Nanobody design against a Nonomuraea DUF4351 domain-containing protein

Target sequence: MGMQTYPYQGEYAESLLAEGEARGEAKGLLKILGVRGIAVPDEVRERIMACEDPAVVDGWLDRAFTVDSVEELFA

Starting nanobody, numbered sequentially along the chain: QVQLVESGGGLVQAGGSLRLSCAASGSIDTEHLYGWYRQAPGKQRELVAAILDEKLTYYADSVKGRFTISRDNAKNTVYLQMNSLKPGDTAVYYCNLAERSDGRIYHYWGQGTQVTVSS

Computed backbone of the complex, before any changes:
């Protein structure tokens, strides 16, 4: 069993894991807002789903439990 | 329709621990959010902790690091483990379930359970 090309596979795999984590958190975030009855315009939904940085989405997710509007999510 | 029954409250000395339980019965939609709220005399009800699914959690700053919300799907029960209790945690604690069904938001509340922390 030989070693495969590492640098490209590792960076690509780490990028896919980060993107998958961000997407999963974004879906949870939108579910929270939906169950709380917070209106989410289509452009805001697209912004949230397009973010590939899970740390950023995690910050939004923390606020999603308490905000009264989507504008407060990004403050 | 959903019914929520809280248990586990009581009198405890500062520094002690309690575990609250919220047993849910009935048909629950897939889009739902559990929360623990508390209300002390003369104060507004406040969100203490919330959980979406089994992993996305929220804690109020006043309880971070001391309280843990968790969910047992097999028993359809949500827990609040309360450690390092302080007199300021004295309140009636309420379990809430918010769910979205057919485009409508429904809220269900338990009866509340008293937590009293003595110094």

All structures and binding outcomes here were computed, and none was checked by experiment.

Candidate 1. The nanobody received leucine in place of Glu31 in CDR1, isoleucine in place of Leu56 in CDR2 and glutamine in place of Glu99 in CDR3. Both glutamates had grazed the target's Val35, while Leu56 had rested on its Gly28. Predicted binding was essentially unchanged, so the starting design remained the template. Leu31 lay against target Lys31 and Val35, Ile56 shifted to target Leu61 and Phe65, and Gln99 still only brushed Val35. The new nonpolar contacts brought no net benefit.

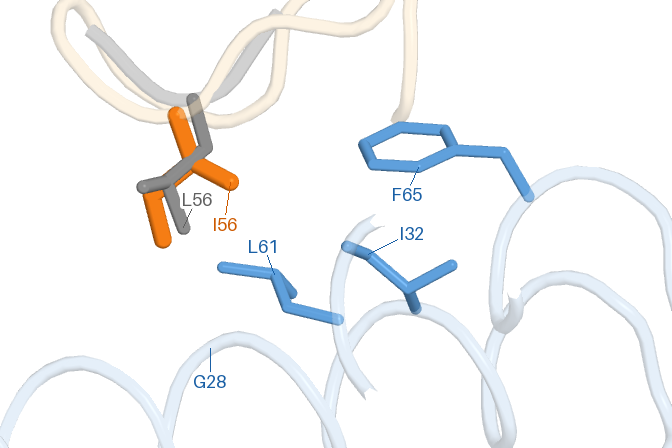
Isoleucine in place of Leu56 near target Gly28, Ile32, Leu61 and Phe65, with the old side chain gray, the new one orange and the target's residues blue. In every panel, a dashed line is a polar contact in that particular model; the discussion ignores those that don't recur across predictions.

Candidate 2. The single mutation was tryptophan in place of Ala50, a CDR2 residue whose methyl group sat against the target's Phe65. This candidate was predicted to bind far more weakly and was dropped. It could not be placed on the target with confidence. The bulky, rigid indole probably had no room where alanine fitted.

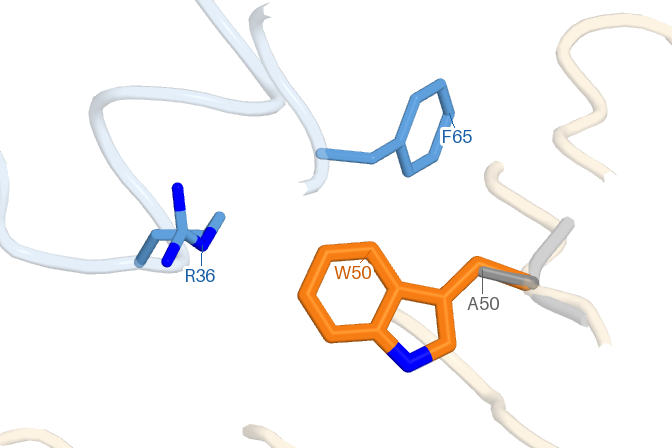
Tryptophan in place of Ala50, with target Arg36 and Phe65.

Candidate 3. Isoleucine in place of Leu56, the template's contact with target Gly28, was tested alone. It neither enhanced nor reduced expected affinity, and the template kept leucine. Ile56 again moved onto target Leu61 and Phe65, apparently trading one nonpolar contact for another of similar value.

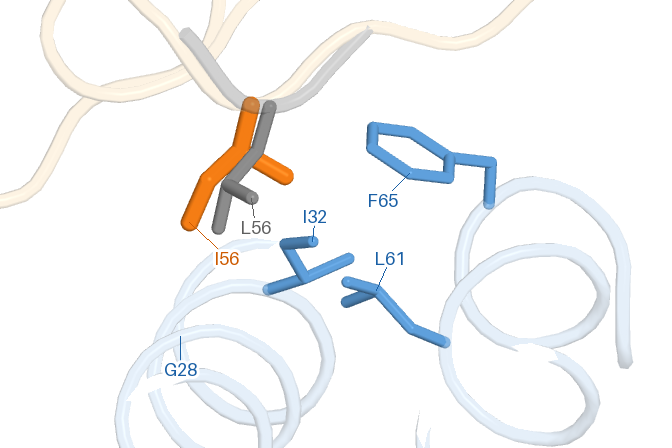
Isoleucine in place of Leu56, with target Gly28, Ile32, Leu61 and Phe65.

Candidate 4. This candidate had tyrosine in place of Glu31, proline in place of Asp53 and glycine in place of Tyr58. Glu31 had skimmed target Val35, and in CDR2, Asp53 had formed a salt bridge with target Lys31 while Tyr58 covered target Phe65 and Thr66. The set was predicted to diminish binding severely and was discarded. No reliable pose emerged. Losing a charge pair and an aromatic ring, or constraining the loop with proline, could each have contributed.

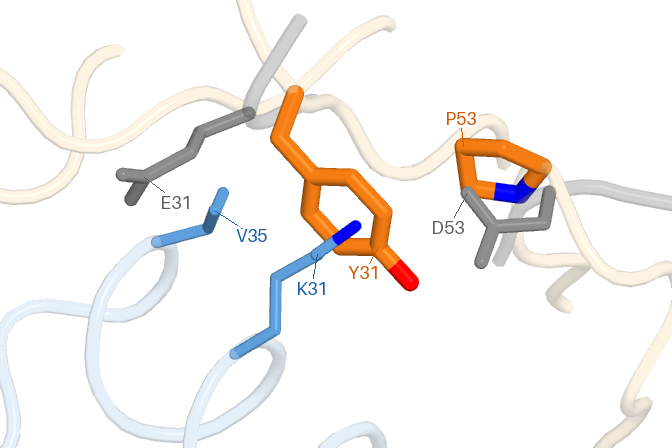
Tyrosine in place of Glu31 and proline in place of Asp53, overlaid on the template's pose beside target Lys31 and Val35.

Candidate 5. Leucine in place of Glu31 and glutamine in place of Glu99 were combined with glutamine in place of Arg100 in CDR3. All three original residues had lightly touched target Val35, and Arg100 had also brushed target Gly34. The candidate was predicted to bind more tightly and became the template. Leu31 settled against target Lys31, while both glutamines stayed at the margin. The nanobody's Leu33 gained contact with Val35, and its Leu52 left target Gly28. Removing charges beside a nonpolar patch may have helped. The comparison with candidate 1 suggested a role for Gln100, although it was never tested alone.

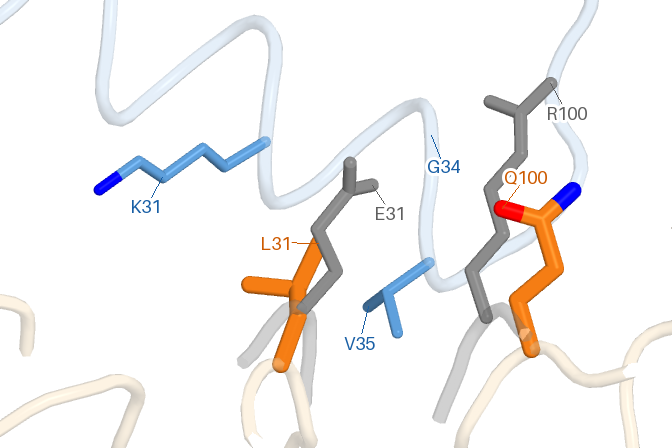
Glutamine in place of Arg100 and leucine in place of Glu31, with target Lys31, Gly34 and Val35.

Candidate 6. Glycine in place of Tyr58 removed the ring that had lain over target Phe65 and Thr66. The mutation was predicted to weaken binding and was not kept. Gly58 hardly reached Phe65. The nanobody also lost Asp53's salt bridge and the contact between its Ile105 and target Gly37, though its Leu31 met target Val35 and its Leu52 regained target Gly28. The tyrosine probably both buried nonpolar surface and steadied the pose.

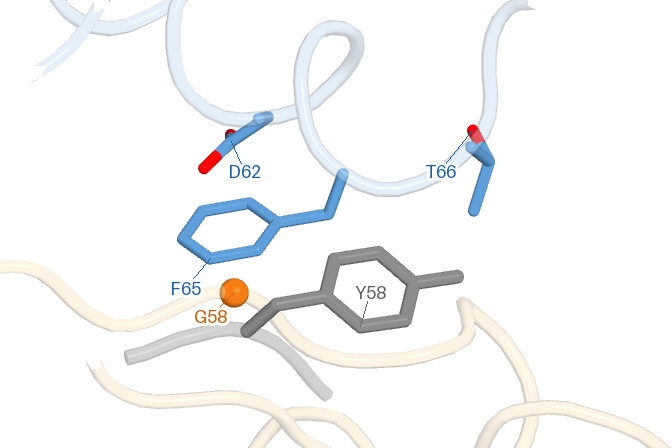
Glycine in place of Tyr58, with target Asp62, Phe65 and Thr66.

Candidate 7. The nanobody took phenylalanine in place of Leu56, which had touched target Gly28. This was expected to enhance affinity, and Phe56 entered the template. The ring kept Gly28 and extended to target Glu25 and Leu61. Glycine leaves a shallow, open spot on a helix, which a flat ring could plausibly cover better than a branched side chain.

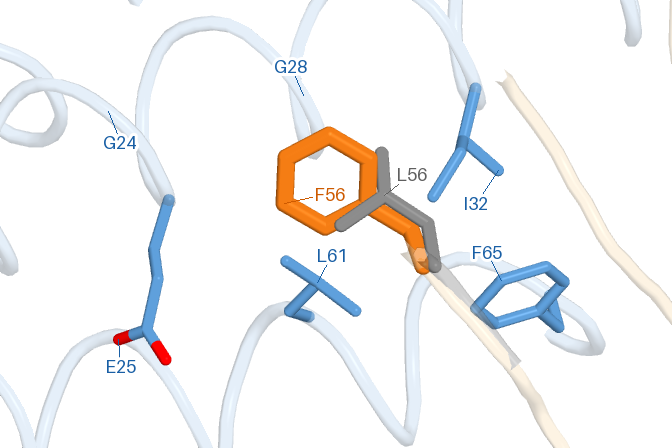
Phenylalanine in place of Leu56, with target Gly24, Glu25, Gly28, Ile32, Leu61 and Phe65.

Candidate 8. Threonine in place of Leu52 altered a CDR2 residue that had nestled against target Lys31 and Ile32. The candidate underperformed in silico by a wide margin, so leucine stayed. Thr52 touched target Ile32 and Phe65 but no longer Lys31. The salt bridge to that lysine passed from the nanobody's Asp53 to its Glu54, and its Leu33 lost target Val35. A short, polar side chain was probably a poor cover for Ile32 and the hydrocarbon stem of the lysine.

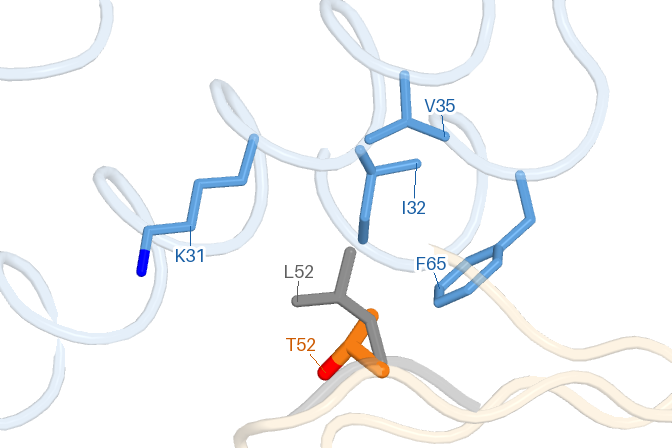
Threonine in place of Leu52, with target Lys31, Ile32, Val35 and Phe65.

Candidate 9. Isoleucine in place of Phe56 exchanged the ring spanning target Glu25, Gly28 and Leu61 for a branched side chain. Binding was predicted to weaken sharply, and the template stood. Ile56 contacted target Gly28, Leu61 and Phe65 but missed Glu25, while the nanobody's Leu52 returned to Gly28. The position seemed to reward the ring's shape and reach beyond simple hydrophobicity, although the contacts did not fully explain so large a drop.

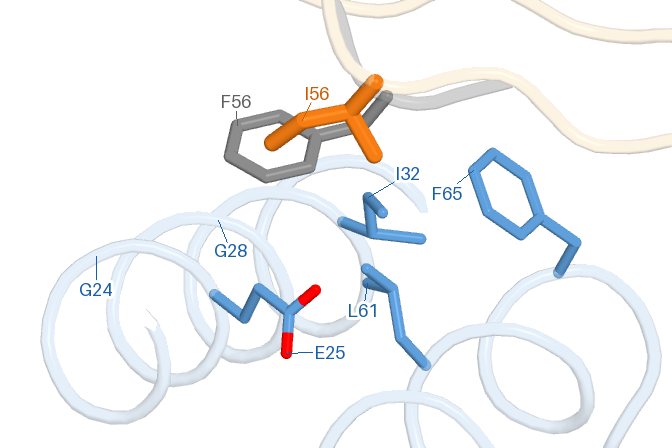
Isoleucine in place of Phe56, with target Gly24, Glu25, Gly28, Ile32, Leu61 and Phe65.

Candidate 10. The mutations were asparagine in place of His32 in CDR1, with isoleucine in place of Ala98 and alanine in place of Ile105 in CDR3. His32 and Ala98 had only grazed target Val35, whereas Ile105 had leaned on Val35 and the loop residue Gly37. Together they were predicted to boost binding, and all three joined the template. Ile98 pressed against target Val35 and Arg36, Ala105 met Arg36, and Asn32 remained peripheral. The nanobody's Gln100 now hydrogen-bonded to the backbone of target Gly34 and Val35. Its Leu31 and Asp53 both let go of target Lys31, and its Leu33 left Val35. Shifting bulk from position 105 to 98 may have seated CDR3 closer to the helix end, where backbone carbonyls are often free, but no mutation could be credited individually.

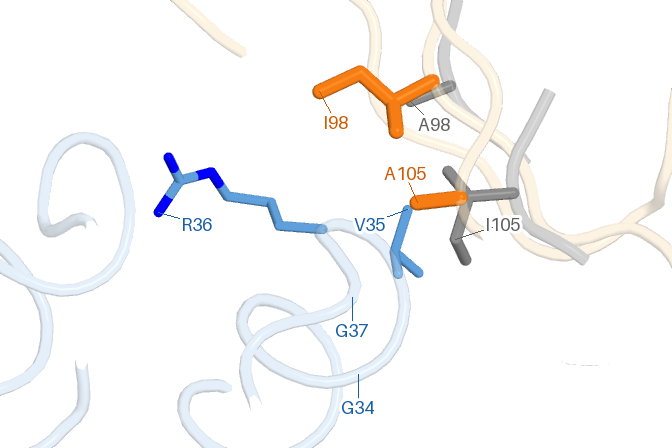
Alanine in place of Ile105 and isoleucine in place of Ala98, with target Gly34, Val35, Arg36 and Gly37.

Candidate 11. CDR2 received tyrosine in place of Phe56, isoleucine in place of Thr57 and valine in place of Tyr58. Phe56 had covered target Glu25, Gly28 and Leu61, Thr57 had brushed target Phe65, and Tyr58 had lain on Phe65 and Thr66. The combination was expected to reduce affinity and was set aside. Tyr56 kept Gly28 and hydrogen-bonded to the backbone of target Gly24, but lost Glu25 and Leu61. Val58 met target Asp62 and Phe65, which Ile57 only skimmed. Elsewhere, the nanobody's Leu47 reached target Thr66, its Leu52 reached Val35, and Asp53's salt bridge returned. These gains apparently could not offset the reduced aromatic packing.

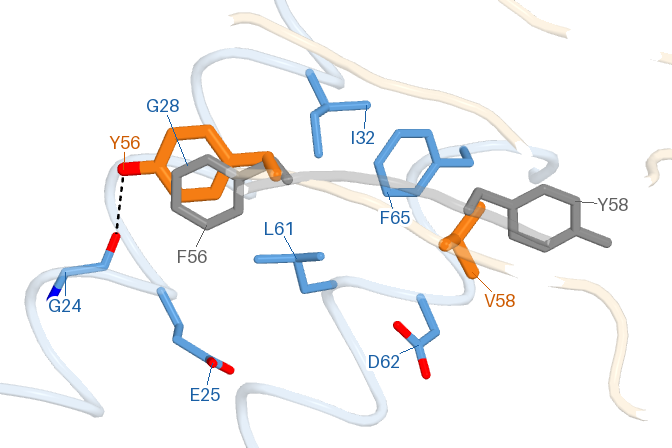
Tyrosine in place of Phe56 and valine in place of Tyr58, with target Gly24, Glu25, Gly28, Leu61, Asp62 and Phe65.

Candidate 12. Threonine in place of Asn32 changed a residue that had made only glancing contact with target Val35. The candidate performed about as well as the template in silico, and asparagine was retained. Thr32 had no consistent partner on the target, suggesting that this position contributed little directly.

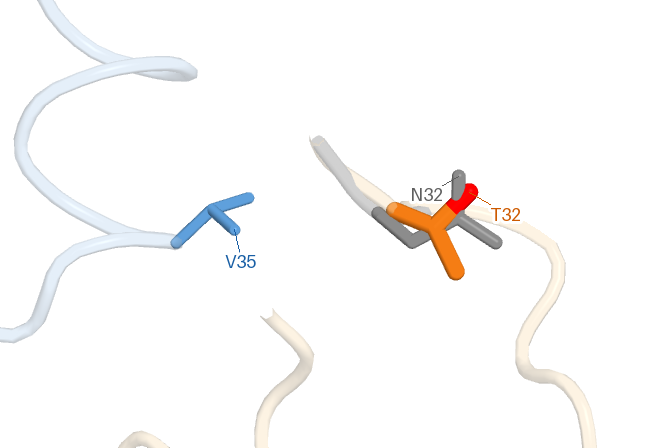
Threonine in place of Asn32, with target Val35.

Candidate 13. This candidate carried histidine in place of Leu52, leucine in place of Tyr58 and glycine in place of Ala105. The old residues had touched target Lys31 and Ile32, Phe65 and Thr66, and Arg36, respectively. It was predicted to bind much more weakly and went no further. Its position on the target was too uncertain to assign contacts. Positions 52 and 58 had each proved sensitive alone, making them likely contributors.

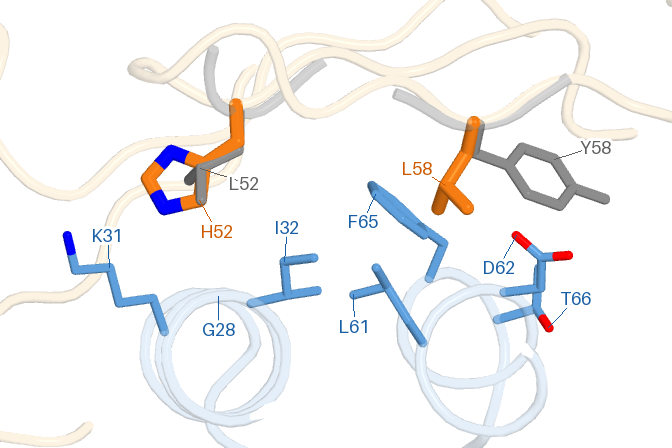
Leucine in place of Tyr58 and histidine in place of Leu52, overlaid on the template's pose beside target Lys31, Ile32, Phe65 and Thr66.

Candidate 14. Isoleucine in place of Leu31 accompanied threonine in place of Leu52 and serine in place of Ala105. In the template, Leu31 had rested on target Val35, Leu52 on target Lys31 and Ile32, and Ala105 on target Arg36. These mutations were predicted to diminish binding, and none was carried forward. Ile31 made no lasting contact, Thr52 kept only Lys31, and Ser105 hydrogen-bonded to the Val35 backbone. The nanobody's Leu33 moved from target Arg36 and Phe65 to Ile32, and its Tyr58 lost Thr66, although its Asn32 closed on Val35 and Asp53's salt bridge re-formed. Given candidate 8, Thr52 was a plausible cause, and new polar bonds again seemed not to repay lost packing.

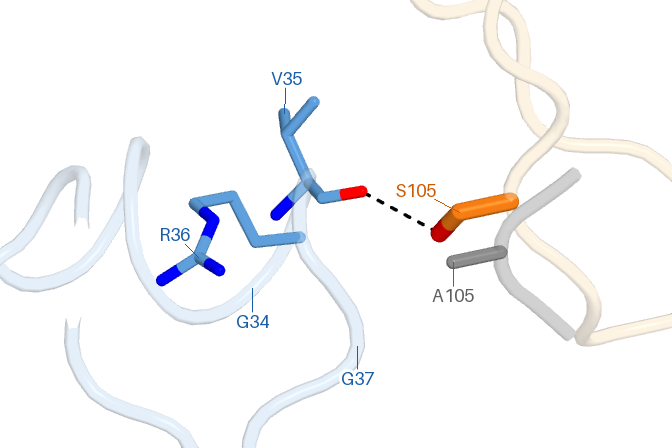
Serine in place of Ala105, with target Gly34, Val35, Arg36 and Gly37.

Candidate 15. Methionine in place of Ala50 lengthened a side chain that had abutted target Phe65. Expected affinity stayed about level, so the template kept alanine. Met50 still touched Phe65, while the nanobody's Leu33 shifted from that ring to target Ile32 and Val35. Flexible methionine could apparently fit where tryptophan had not, but it seemed merely to redistribute the packing.

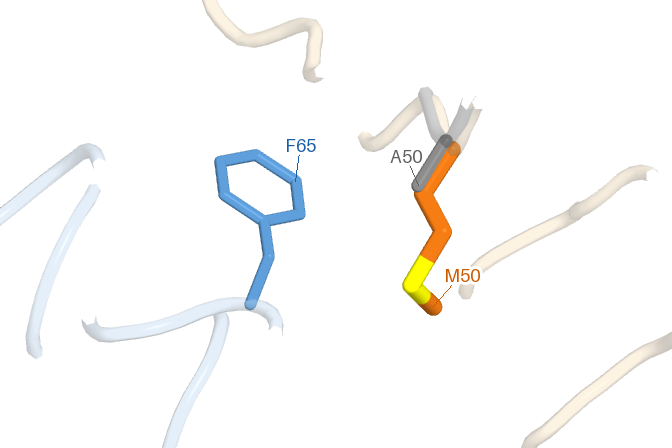
Methionine in place of Ala50, with target Phe65.

Candidate 16. CDR2 took leucine in place of Ala50, aspartate in place of Phe56 and leucine in place of Thr57. Ala50 had sat against target Phe65, Thr57 had grazed it, and Phe56 had spanned target Glu25, Gly28 and Leu61. The set was predicted to weaken binding greatly and was not adopted. No dependable complex was obtained. Aspartate removed the ring and would have put a negative charge near Glu25, and branched Leu50 may have crowded Phe65, but these effects were not separated.

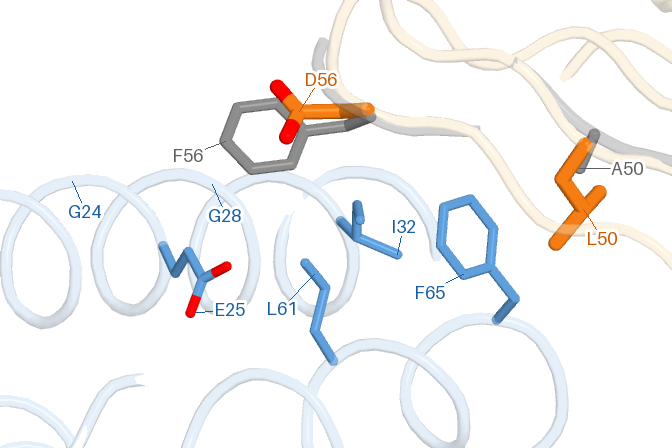
Aspartate in place of Phe56 and leucine in place of Ala50, overlaid on the template's pose beside target Glu25, Gly28, Leu61 and Phe65.

The best design overall was candidate 10, which had a confidently modelled interface and was predicted to bind far more tightly than the starting nanobody. It differed from the start at Leu31, Asn32, Phe56, Ile98, Gln99, Gln100 and Ala105.

Final sequence: QVQLVESGGGLVQAGGSLRLSCAASGSIDTLNLYGWYRQAPGKQRELVAAILDEKFTYYADSVKGRFTISRDNAKNTVYLQMNSLKPGDTAVYYCNLIQQSDGRAYHYWGQGTQVTVSS

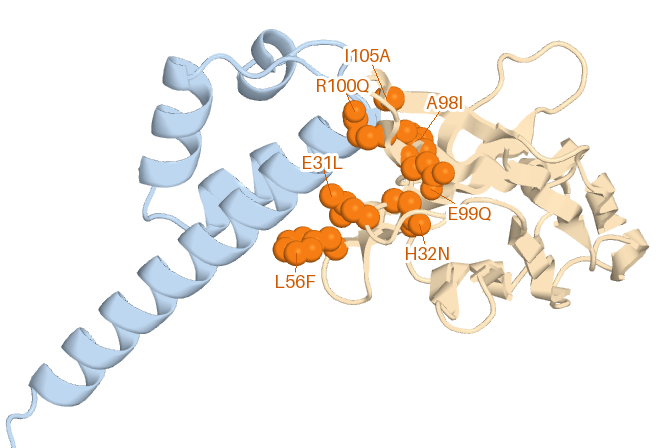
The whole final complex, with the target pale blue, the nanobody pale orange and the side chains that differ from the start shown as orange spheres.

The predictions favored a binder that covered this mostly helical site with well-fitted nonpolar side chains. The clearest preferences lay in CDR2: phenylalanine at 56 across target Glu25, Gly28 and Leu61, leucine at 52 against target Lys31 and Ile32, and tyrosine at 58 over target Phe65 and Thr66. Position 50, also facing Phe65, accepted a small or flexible side chain. The nanobody's Leu33, never mutated, lay against target Arg36 and Phe65.

Around target Gly34, Val35 and Arg36, the predictions favored uncharged nanobody residues, supported only in combination: Leu31 and Ile98 for packing, a small Ala105, and Gln100 for hydrogen bonds to the backbone. Position 32 tolerated either asparagine or threonine, and a salt bridge to target Lys31 appeared dispensable. The models argued against tryptophan at 50, a short polar residue at 52, removing the ring at 56 or 58, and giving up nonpolar packing for an extra hydrogen bond or charge pair.